# Substitutions in a minibinder against an Acinetobacter peptidase C-terminal domain protein

The target is the peptidase C-terminal archaeal/bacterial domain-containing protein from Acinetobacter.

Target sequence: MRHKKVKYLISAVLITGAVLTSTYSFAQIIEKPVTFKKGSYGTVLKGSFKGYDTVHYTVYAKAGQQLALDLIGKNNLAEVNIFAPGDRPGISEAISRSSVDGGSLEITLNETGTYTIQVYQMRNTARRGQVANYNIDLKIFN

Starting binder sequence: MMTEEEVYDLMDANEQAYLAARRNGETTLSFSEWLEAQGVYDRLTPEERALFDKAKKAGPPGFD

Predicted starting complex, target first:
Amino acid sequence: MRHKKVKYLISAVLITGAVLTSTYSFAQIIEKPVTFKKGSYGTVLKGSFKGYDTVHYTVYAKAGQQLALDLIGKNNLAEVNIFAPGDRPGISEAISRSSVDGGSLEITLNETGTYTIQVYQMRNTARRGQVANYNIDLKIFN
Amino acid sequence: MMTEEEVYDLMDANEQAYLAARRNGETTLSFSEWLEAQGVYDRLTPEERALFDKAKKAGPPGFD
Repeated sequence: MRHKKVKYLISAVLITGAVLTSTYSFAQIIEKPVTFKKGSYGTVLKGSFKGYDTVHYTVYAKAGQQLALDLIGKNNLAEVNIFAPGDRPGISEAISRSSVDGGSLEITLNETGTYTIQVYQMRNTARRGQVANYNIDLKIFN
Repeated sequence: MMTEEEVYDLMDANEQAYLAARRNGETTLSFSEWLEAQGVYDRLTPEERALFDKAKKAGPPGFD
């Protein structure tokens, strides 16, 4: 009986289609840990990305610290979202967004743990495959 | 009936309106909740809804 093979072939086609979609389709998440130089509370994050790709900077901080972020983009395509420890981009609400709060962000951090600073571009320019360039001045201090 | 490009433009326009509403303190809803409250889906064909939702899911994480 070959009925299972037909179902398997159909499933294989669907899996192949889903895999191609997953492999080629949407977004690369580029993860970069942030470290500060000894005796420093600030750093500069530089980069570029294309389309729907995102860059996720991870940085440890303690409850009660201040986070100051200045987004300086030569072509003004890059935006940032900041997520608290345990929150996941795409599922959880960001605790601060440059698209709402502006490119000069200053927030008090309420949790101890690893924060995520997501760098992305809006759907319009992402869909067009544009390259976003950015410099981010990041400070975390008491 | 809208083309794929017109549906994507509709998504872009709604995103900008939502961000403006958030900046002005006019909503605390998530983007998905806000779109439902605007009644956008009520005026789309099933094919247009599929394209609109595809565009929404492809957007920036953190807006849900």

Every structure and binding outcome reported here comes from computation, not experiment.

## 1. E5D, K56Y and G62D

In the starting binder, Glu5 in helix 1 has no steady contact, and the backbone of Lys56 in helix 3 hydrogen-bonds to target Arg123. Gly62, in the C-terminal loop, grazes the target around Phe83 and Gly90.

The candidate is a better predicted binder and becomes the baseline. Asp5 forms salt bridges with target Arg127 and Arg128 and a backbone hydrogen bond to Asn124, while binder Tyr56 and Asp62 make only glancing contacts. Pairing an acid with these arginines plausibly explains the gain, although no substitution is tested alone.

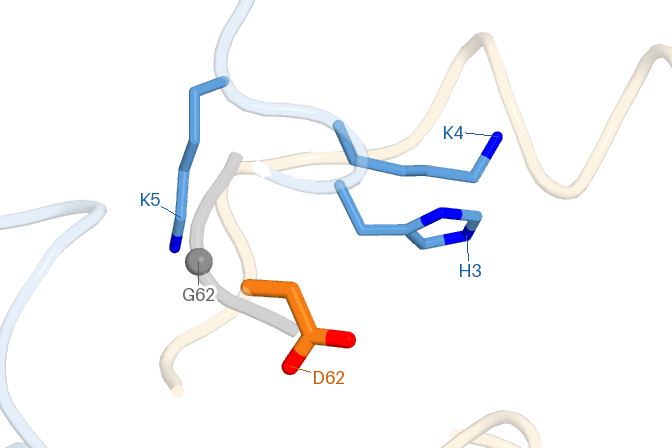
G62D with target His3, Lys4 and Lys5, showing the old side chain in gray, the new one in orange and target residues in blue. These views use one predicted model apiece and draw its polar contacts as dashes; a bond that most other predictions lack is treated as absent in the text.

## 2. Y8F, R22Q and A55K

Binder Tyr8 rests against target Arg123, Asn124 and Arg127. Further along helix 1, Arg22 pairs with target Glu93, and in helix 3 the Ala55 backbone hydrogen-bonds to target Arg123.

Predicted affinity is far lower, and no reliable pose emerges. The substitutions remove a hydroxyl, neutralize a salt-bridging residue and put a positive charge near a target arginine, any of which could contribute.

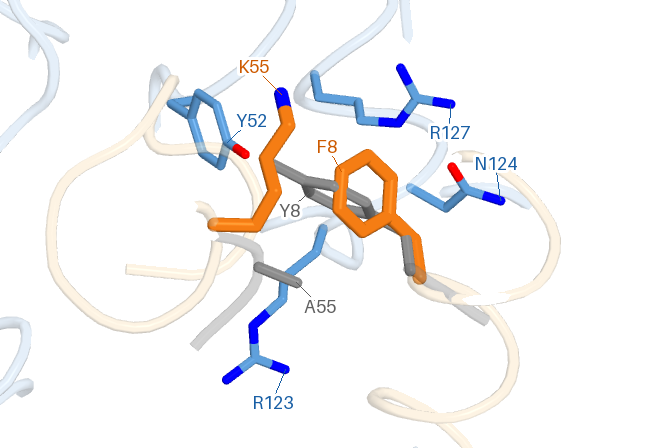
Y8F and A55K with target Tyr52, Arg123, Asn124 and Arg127.

## 3. D5Y, Y8Q and K54W

Binder Asp5 and Tyr8, about a helical turn apart, engage the target between Arg123 and Arg128. Lys54 in helix 3 has no steady partner.

This candidate is expected to be a weaker binder than the baseline. It adopts a different pose, with Tyr5 out of steady contact, Gln8 brushing target Arg123 and Trp54 brushing target Gly90. Losing both the acid and the ring at position 8 probably loosens the hold on the basic patch.

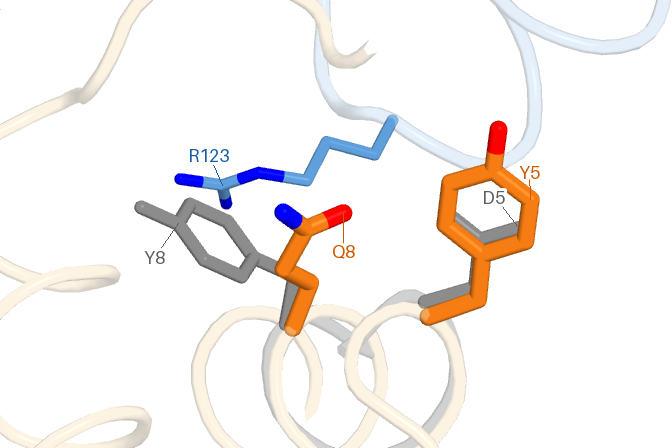
Y8Q and D5Y with target Arg123.

## 4. A55E, P60D and D62T

Binder Ala55 bonds through its backbone to target Arg123. In the loop, Pro60 lies against target Tyr120 and Arg123, and Asp62 skims target Gly90 and Ile91.

The substitutions are predicted to impair binding. Glu55 keeps the backbone bond and gains a salt bridge to target Arg127, Thr62 meets target Pro89, and Asp60 hardly reaches target Arg123. The pose shifts, and binder Glu4 loses its own bridge to target Arg127, so the new pairing may simply displace an existing one.

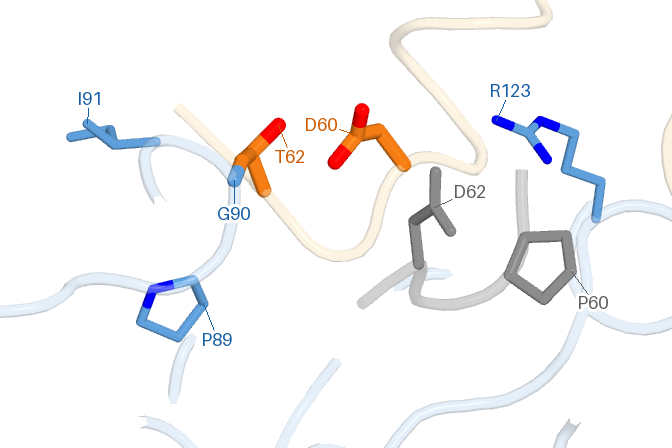
D62T and P60D with target Pro89, Gly90, Ile91 and Arg123.

## 5. D5V, P61A and D64S

Binder Asp5 bridges target Arg127 and Arg128. In the loop, Pro61 sits on target Gly90, while the terminal Asp64 makes no lasting contact.

The result is a much poorer predicted binder. In a shifted pose, Ala61 and Ser64 find hydrogen bonds to target Asn81 and Gly90, respectively, but Val5 is disengaged and binder Glu4 loses target Arg127. The new loop bonds apparently cannot replace the charge pairing at the start of helix 1.

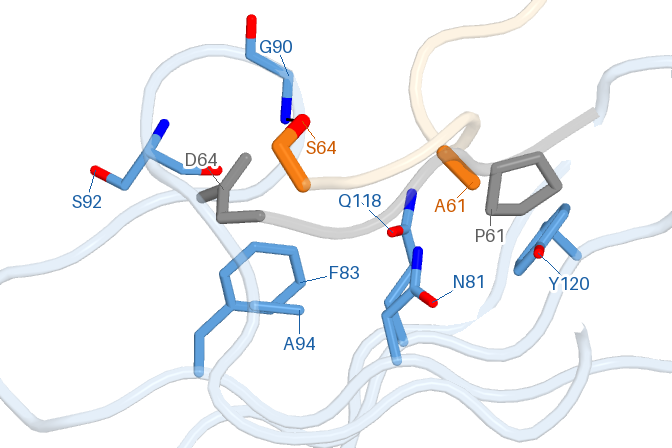
P61A and D64S with target Asn81, Phe83, Gly90 and Tyr120.

## 6. Y8D, D12N and A55E

Binder Tyr8, Asp12 and Ala55 all contact target Arg123. Asp12 forms a salt bridge with it, touches target Met122 and hydrogen-bonds to the target backbone at Arg123 and Asn124.

Predicted affinity is much lower than the baseline's. The binder docks differently, with Asp8 and Glu55 bridging to target Arg123 and Asn12 hydrogen-bonding to target Asn124. Extra negative charge is evidently not enough for this patch, where the placement of the acids and the aromatic packing seem to matter too.

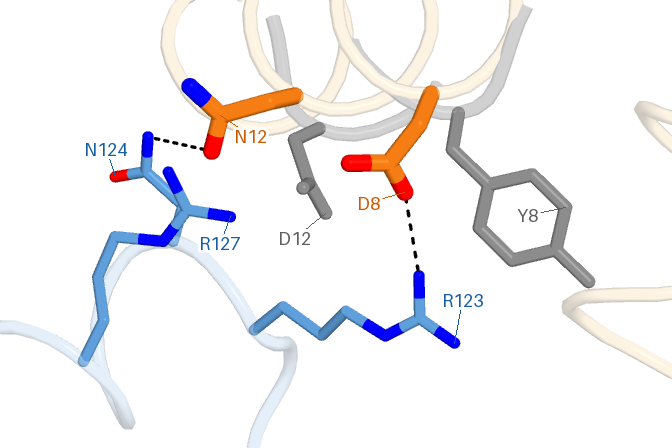
D12N and Y8D with target Arg123, Asn124 and Arg127.

## 7. Y8S, K54F and K57W

Binder Tyr8 covers target Arg123, Asn124 and Arg127, whereas Lys54 and Lys57 in helix 3 have no steady target contact.

The candidate is expected to be a far weaker binder and cannot be placed with confidence. Serine lacks the broad face that tyrosine offers to arginine side chains, a likely cost, although trading two lysines for bulky aromatics may also play a part.

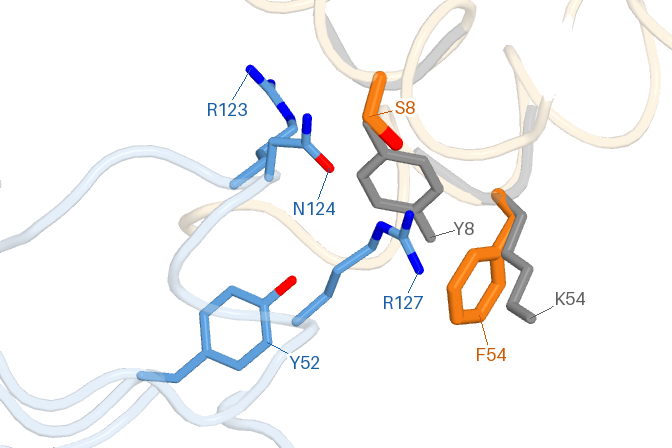
Y8S and K54F with target Tyr52, Arg123, Asn124 and Arg127.

## 8. Q16K, A58E and G59M

Gln16 in helix 1 touches target Met122. Where helix 3 gives way to the loop, binder Ala58 grazes target Tyr52 and Arg123, and Gly59 only skims that arginine.

Predicted affinity is higher, and all three substitutions join the baseline. In a shifted pose, Glu58 hydrogen-bonds to target Tyr52, while Met59 lies against target Tyr52 and Arg123 and bonds to the arginine through its backbone. Lys16 reaches target Ser99 as well as Met122. Longer side chains probably exploit surface that alanine and glycine leave unused, though the individual contributions are unresolved.

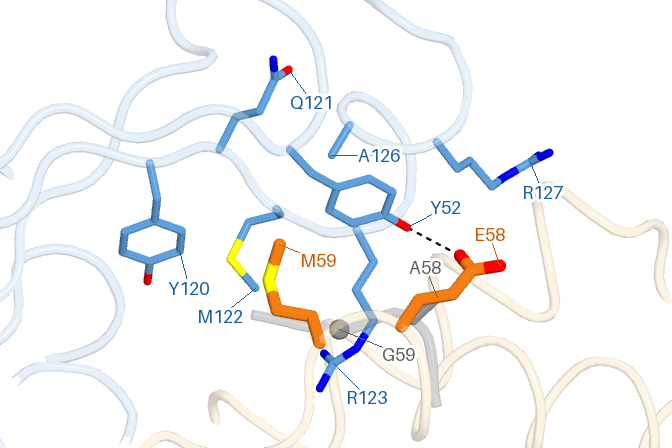
G59M and A58E with target Tyr52, Tyr120, Arg123 and Arg127.

## 9. N14E, A20L and A50E

Neither Asn14 in helix 1 nor Ala50 in helix 3 steadily contacts the target, and binder Ala20 only just reaches target Val100.

Predicted affinity is essentially unchanged, and the baseline stands. Both glutamates remain without target partners, and Leu20 still only brushes target Val100, consistent with changes at the margin of the interface.

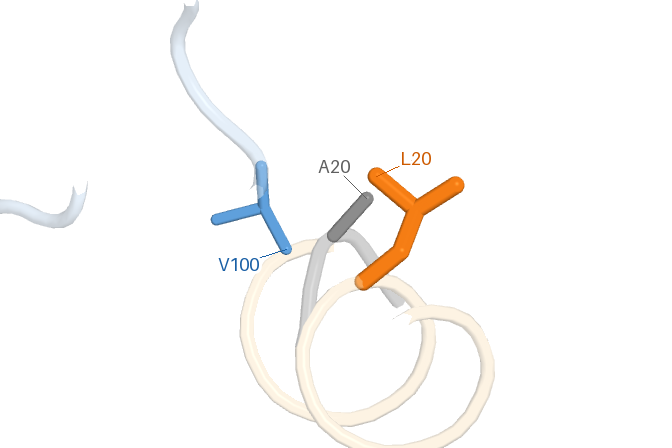
A20L with target Val100.

## 10. M11G, A20L and A50E

Met11 in helix 1 rests on target Arg123. Binder Ala20 lies at the edge of target Val100, and binder Ala50 has no steady contact.

This combination is predicted to impair binding severely. Leu20 settles onto target Val100, but the pose shifts, Gly11 has no partner, and binder Asp12 loses its salt bridge, hydrogen bond and packing with target Arg123. That disruption may explain the decline, but it cannot be assigned to one substitution.

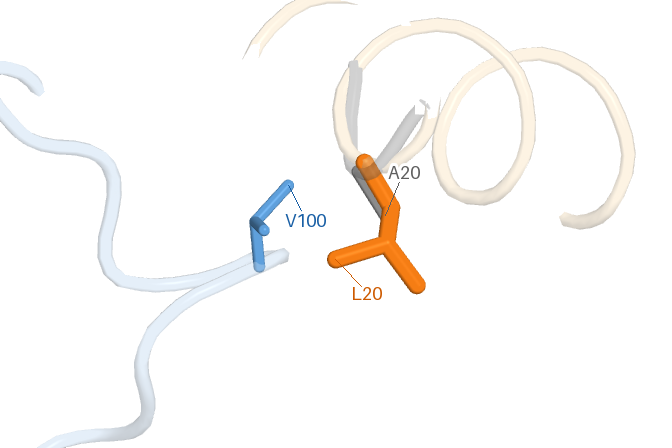
A20L beside target Val100.

## 11. D5N, D12M and F63Y

Binder Asp5 pairs with target Arg127 and Arg128, and binder Asp12 with target Arg123. Phe63 in the loop lies against target Ser92 and Glu93.

The candidate is a far poorer predicted binder, with no dependable pose. Neutralizing two acids that face the arginine cluster is the likeliest cause, although an effect of the added hydroxyl at position 63 cannot be excluded.

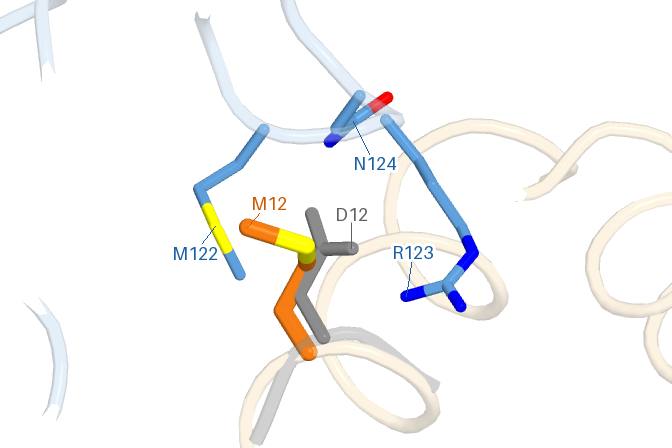
D12M with target Met122, Arg123 and Asn124.

## 12. E4A, D9E and E58L

In helix 1, Glu4 forms a salt bridge with target Arg127 and Asp9 hydrogen-bonds to target Asn124. Glu58 in helix 3 hydrogen-bonds to target Tyr52.

A much weaker binder is expected, and its position on the target is uncertain. Alanine and leucine cannot make the glutamates' polar interactions, and the longer acid at position 9 may fit its partner less well.

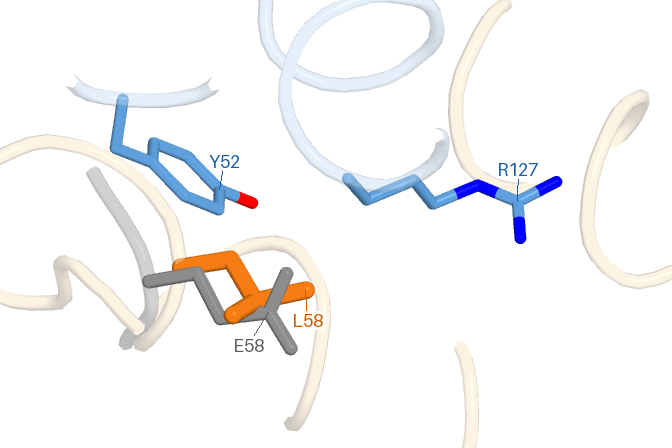
E58L with target Tyr52 and Arg127.

## 13. E4Y, E15D and D62V

Binder Glu4, Glu15 and Asp62 form salt bridges with target Arg127, Arg123 and Arg97, respectively. In this baseline, Asp62 also touches target Phe83 and Gly90 and pairs backbone to backbone with Ile91 and Ser92.

Predicted affinity is sharply lower, and no trustworthy pose is found. Two acids disappear and the third is shortened, which could weaken helix 1 and the loop attachment together.

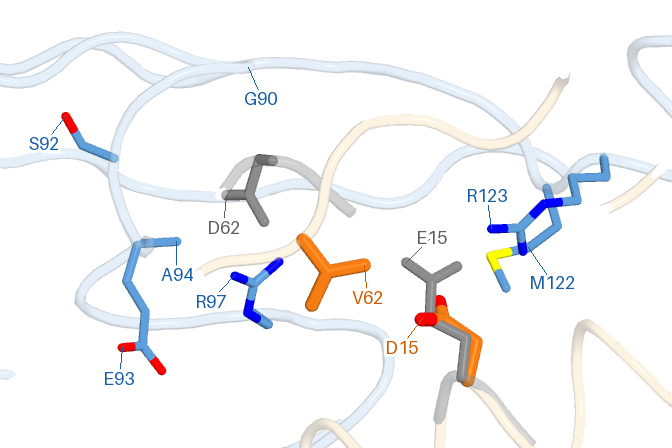
D62V and E15D with target Gly90, Ser92, Arg97 and Arg123.

## 14. D5M, Y8Q and P60N

Binder Asp5 and Tyr8 hold the target's basic patch around Asn124 and Arg127, while Pro60 in the loop lightly touches target Arg123.

The substitutions are predicted to impair binding greatly. In a different pose, Asn60 hydrogen-bonds to target Arg97 and Arg123, but binder Met5 and Gln8 have no steady contacts. As in candidate 3, removing the acid and the ring together seems to release the start of helix 1.

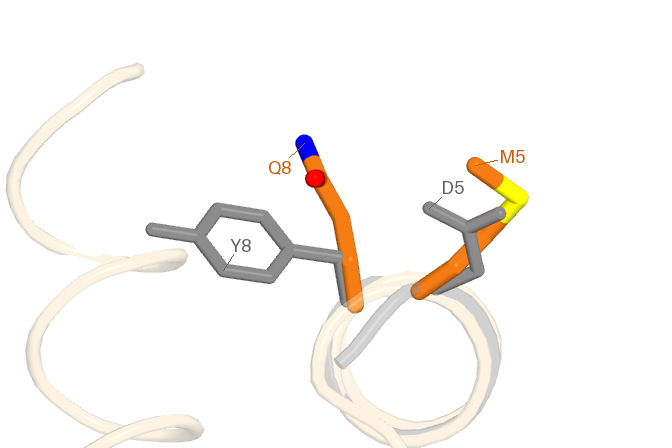
Close-up of Y8Q and D5M in the binder.

## 15. L19M, R22A and F63Y

Binder Leu19 lies on target Arg97. Binder Arg22 forms a salt bridge with target Glu93, and binder Phe63 rests against that glutamate and its neighbor Ser92.

This is a much poorer predicted binder than the baseline. The pose shifts and Met19 keeps its contact, but Ala22 has none and Tyr63 merely grazes target Gly90. The loss of both partners of target Glu93 is a reasonable explanation.

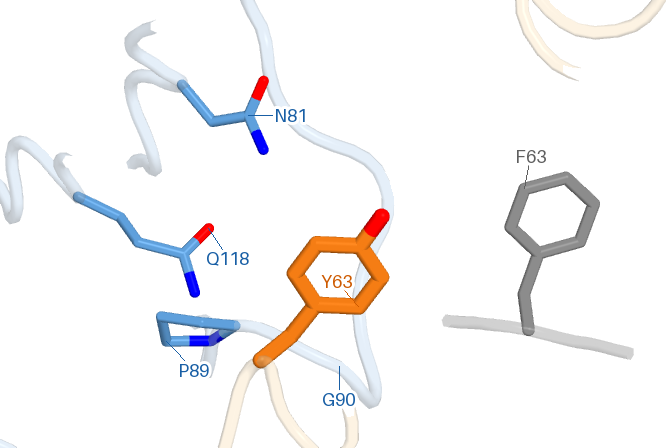
F63Y with target Asn81, Pro89, Gly90 and Gln118.

## 16. E15D, R22A and M59N

Binder Glu15 and Arg22 pair with target Arg123 and Glu93, respectively, and Met59 in the loop spans target Tyr52 and Arg123.

Predicted affinity is far lower. Asp15 retains the salt bridge and Asn59 hydrogen-bonds to target Arg123, but the methionine's packing and the bridge to target Glu93 are gone. As the pose shifts, binder Asp62 also loses its packing on target Phe83 and its bond to Ile91. These losses look more important than the shorter acid at position 15.

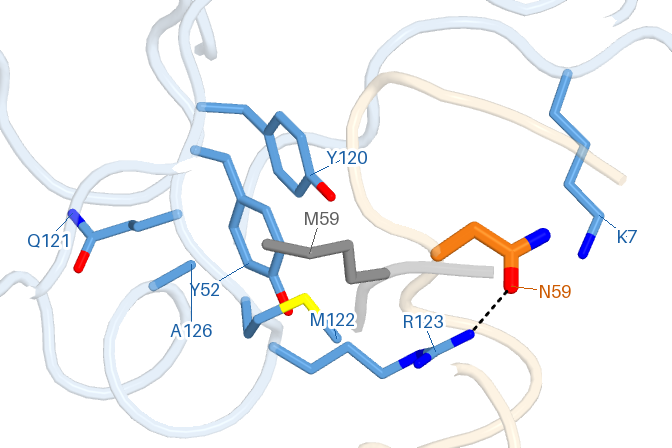
M59N with target Tyr52, Tyr120, Met122 and Arg123.

## 17. M11G, N14E and A20L

All three positions lie in helix 1. Met11 contacts target Arg123, Asn14 has no steady partner, and Ala20 skims target Val100.

The candidate is expected to be a stronger binder and becomes the baseline. Leu20 now presses against target Val100, joined by binder Lys16 and Leu19. Gly11 makes no steady contact, and binder Asp12 gives up some contacts but keeps its salt bridge to target Arg123.

Nonpolar packing around the valine may supply the gain, but it depends on context. Candidate 10 shares M11G and A20L, and candidate 9 shares N14E and A20L, yet neither improves. The contacts do not explain why it matters whether the glutamate sits at position 14 or 50.

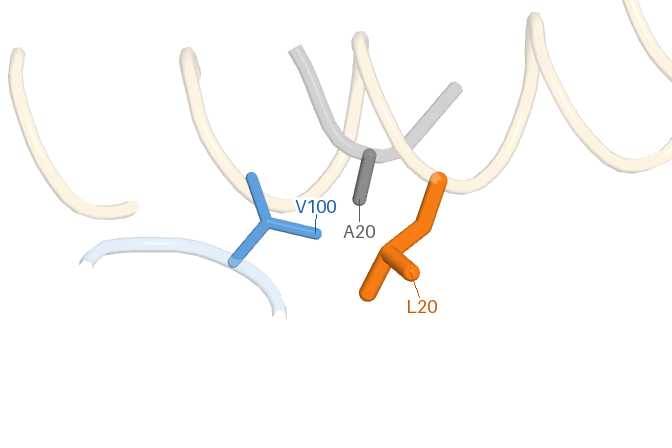
A20L shown with target Val100.

## 18. V7I, K16M and D62N

In helix 1, Val7 has no steady contact and Lys16 touches target Val100. Binder Asp62 now lies against target Ser92 and Glu93, hydrogen-bonds to the Ala94 backbone and forms a salt bridge with Arg97.

Predicted affinity is lower, so the baseline is kept. Ile7 finds no partner, and Met16 spreads across target Ser99, Val100 and Met122, but Asn62 moves to target Gly90. Losing the charge pairing with target Arg97 probably outweighs the added packing.

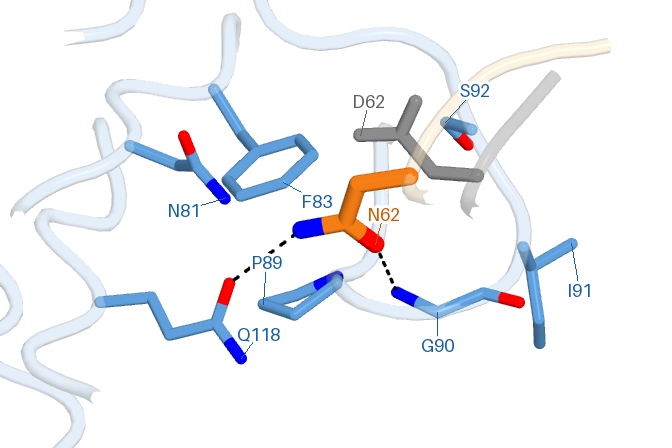
D62N with target Asn81, Phe83, Gly90 and Ser92.

## Final design and target preferences

The best design is candidate 17, which carries E5D, M11G, N14E, Q16K, A20L, K56Y, A58E, G59M and G62D. It is a far better predicted binder than the starting design, and its interface is modelled with confidence.

Final binder sequence: MMTEDEVYDLGDAEEKAYLLARRNGETTLSFSEWLEAQGVYDRLTPEERALFDKAYKEMPPDFD

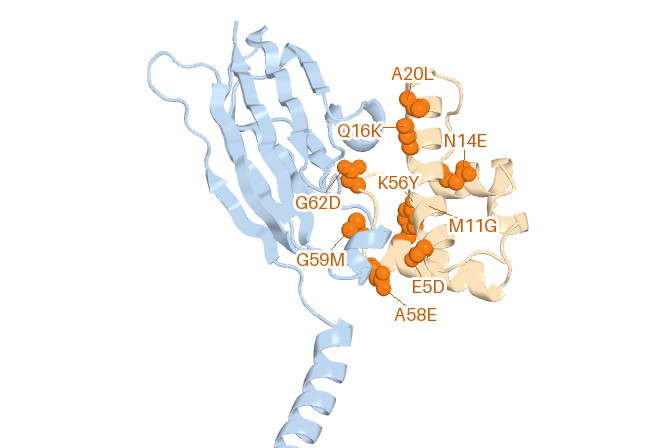
The final complex, with the target in pale blue, the binder in pale orange and side chains that differ from the start as orange spheres.

The predictions favor an acidic face on helix 1 against target Arg123, Arg127 and Arg128. Binder Glu4, Asp5, Asp12 and Glu15 supply the salt bridges, Asp9 hydrogen-bonds to target Asn124, and Tyr8 lays an aromatic ring across the patch. Further along the helix, the preference turns to aliphatic packing, with Lys16, Leu19 and Leu20 around target Val100. It then turns to positive charge, with binder Arg22 and Arg23 facing target Glu93 and Asp101.

In helix 3 and the loop, the favored design places Tyr56 on target Arg123, and sets a hydrogen-bonding Glu58 and a long, nonpolar Met59 against target Tyr52. It keeps an acid at position 62 for target Arg97 and a phenylalanine at 63 beside target Glu93.

The predictions disfavor neutralizing binder positions 4, 5, 12 or 62, replacing Tyr8, or removing the charge of Arg22, and new polar contacts elsewhere do not make up for such losses. Because the substitutions come in groups, these preferences describe combinations more securely than single residues.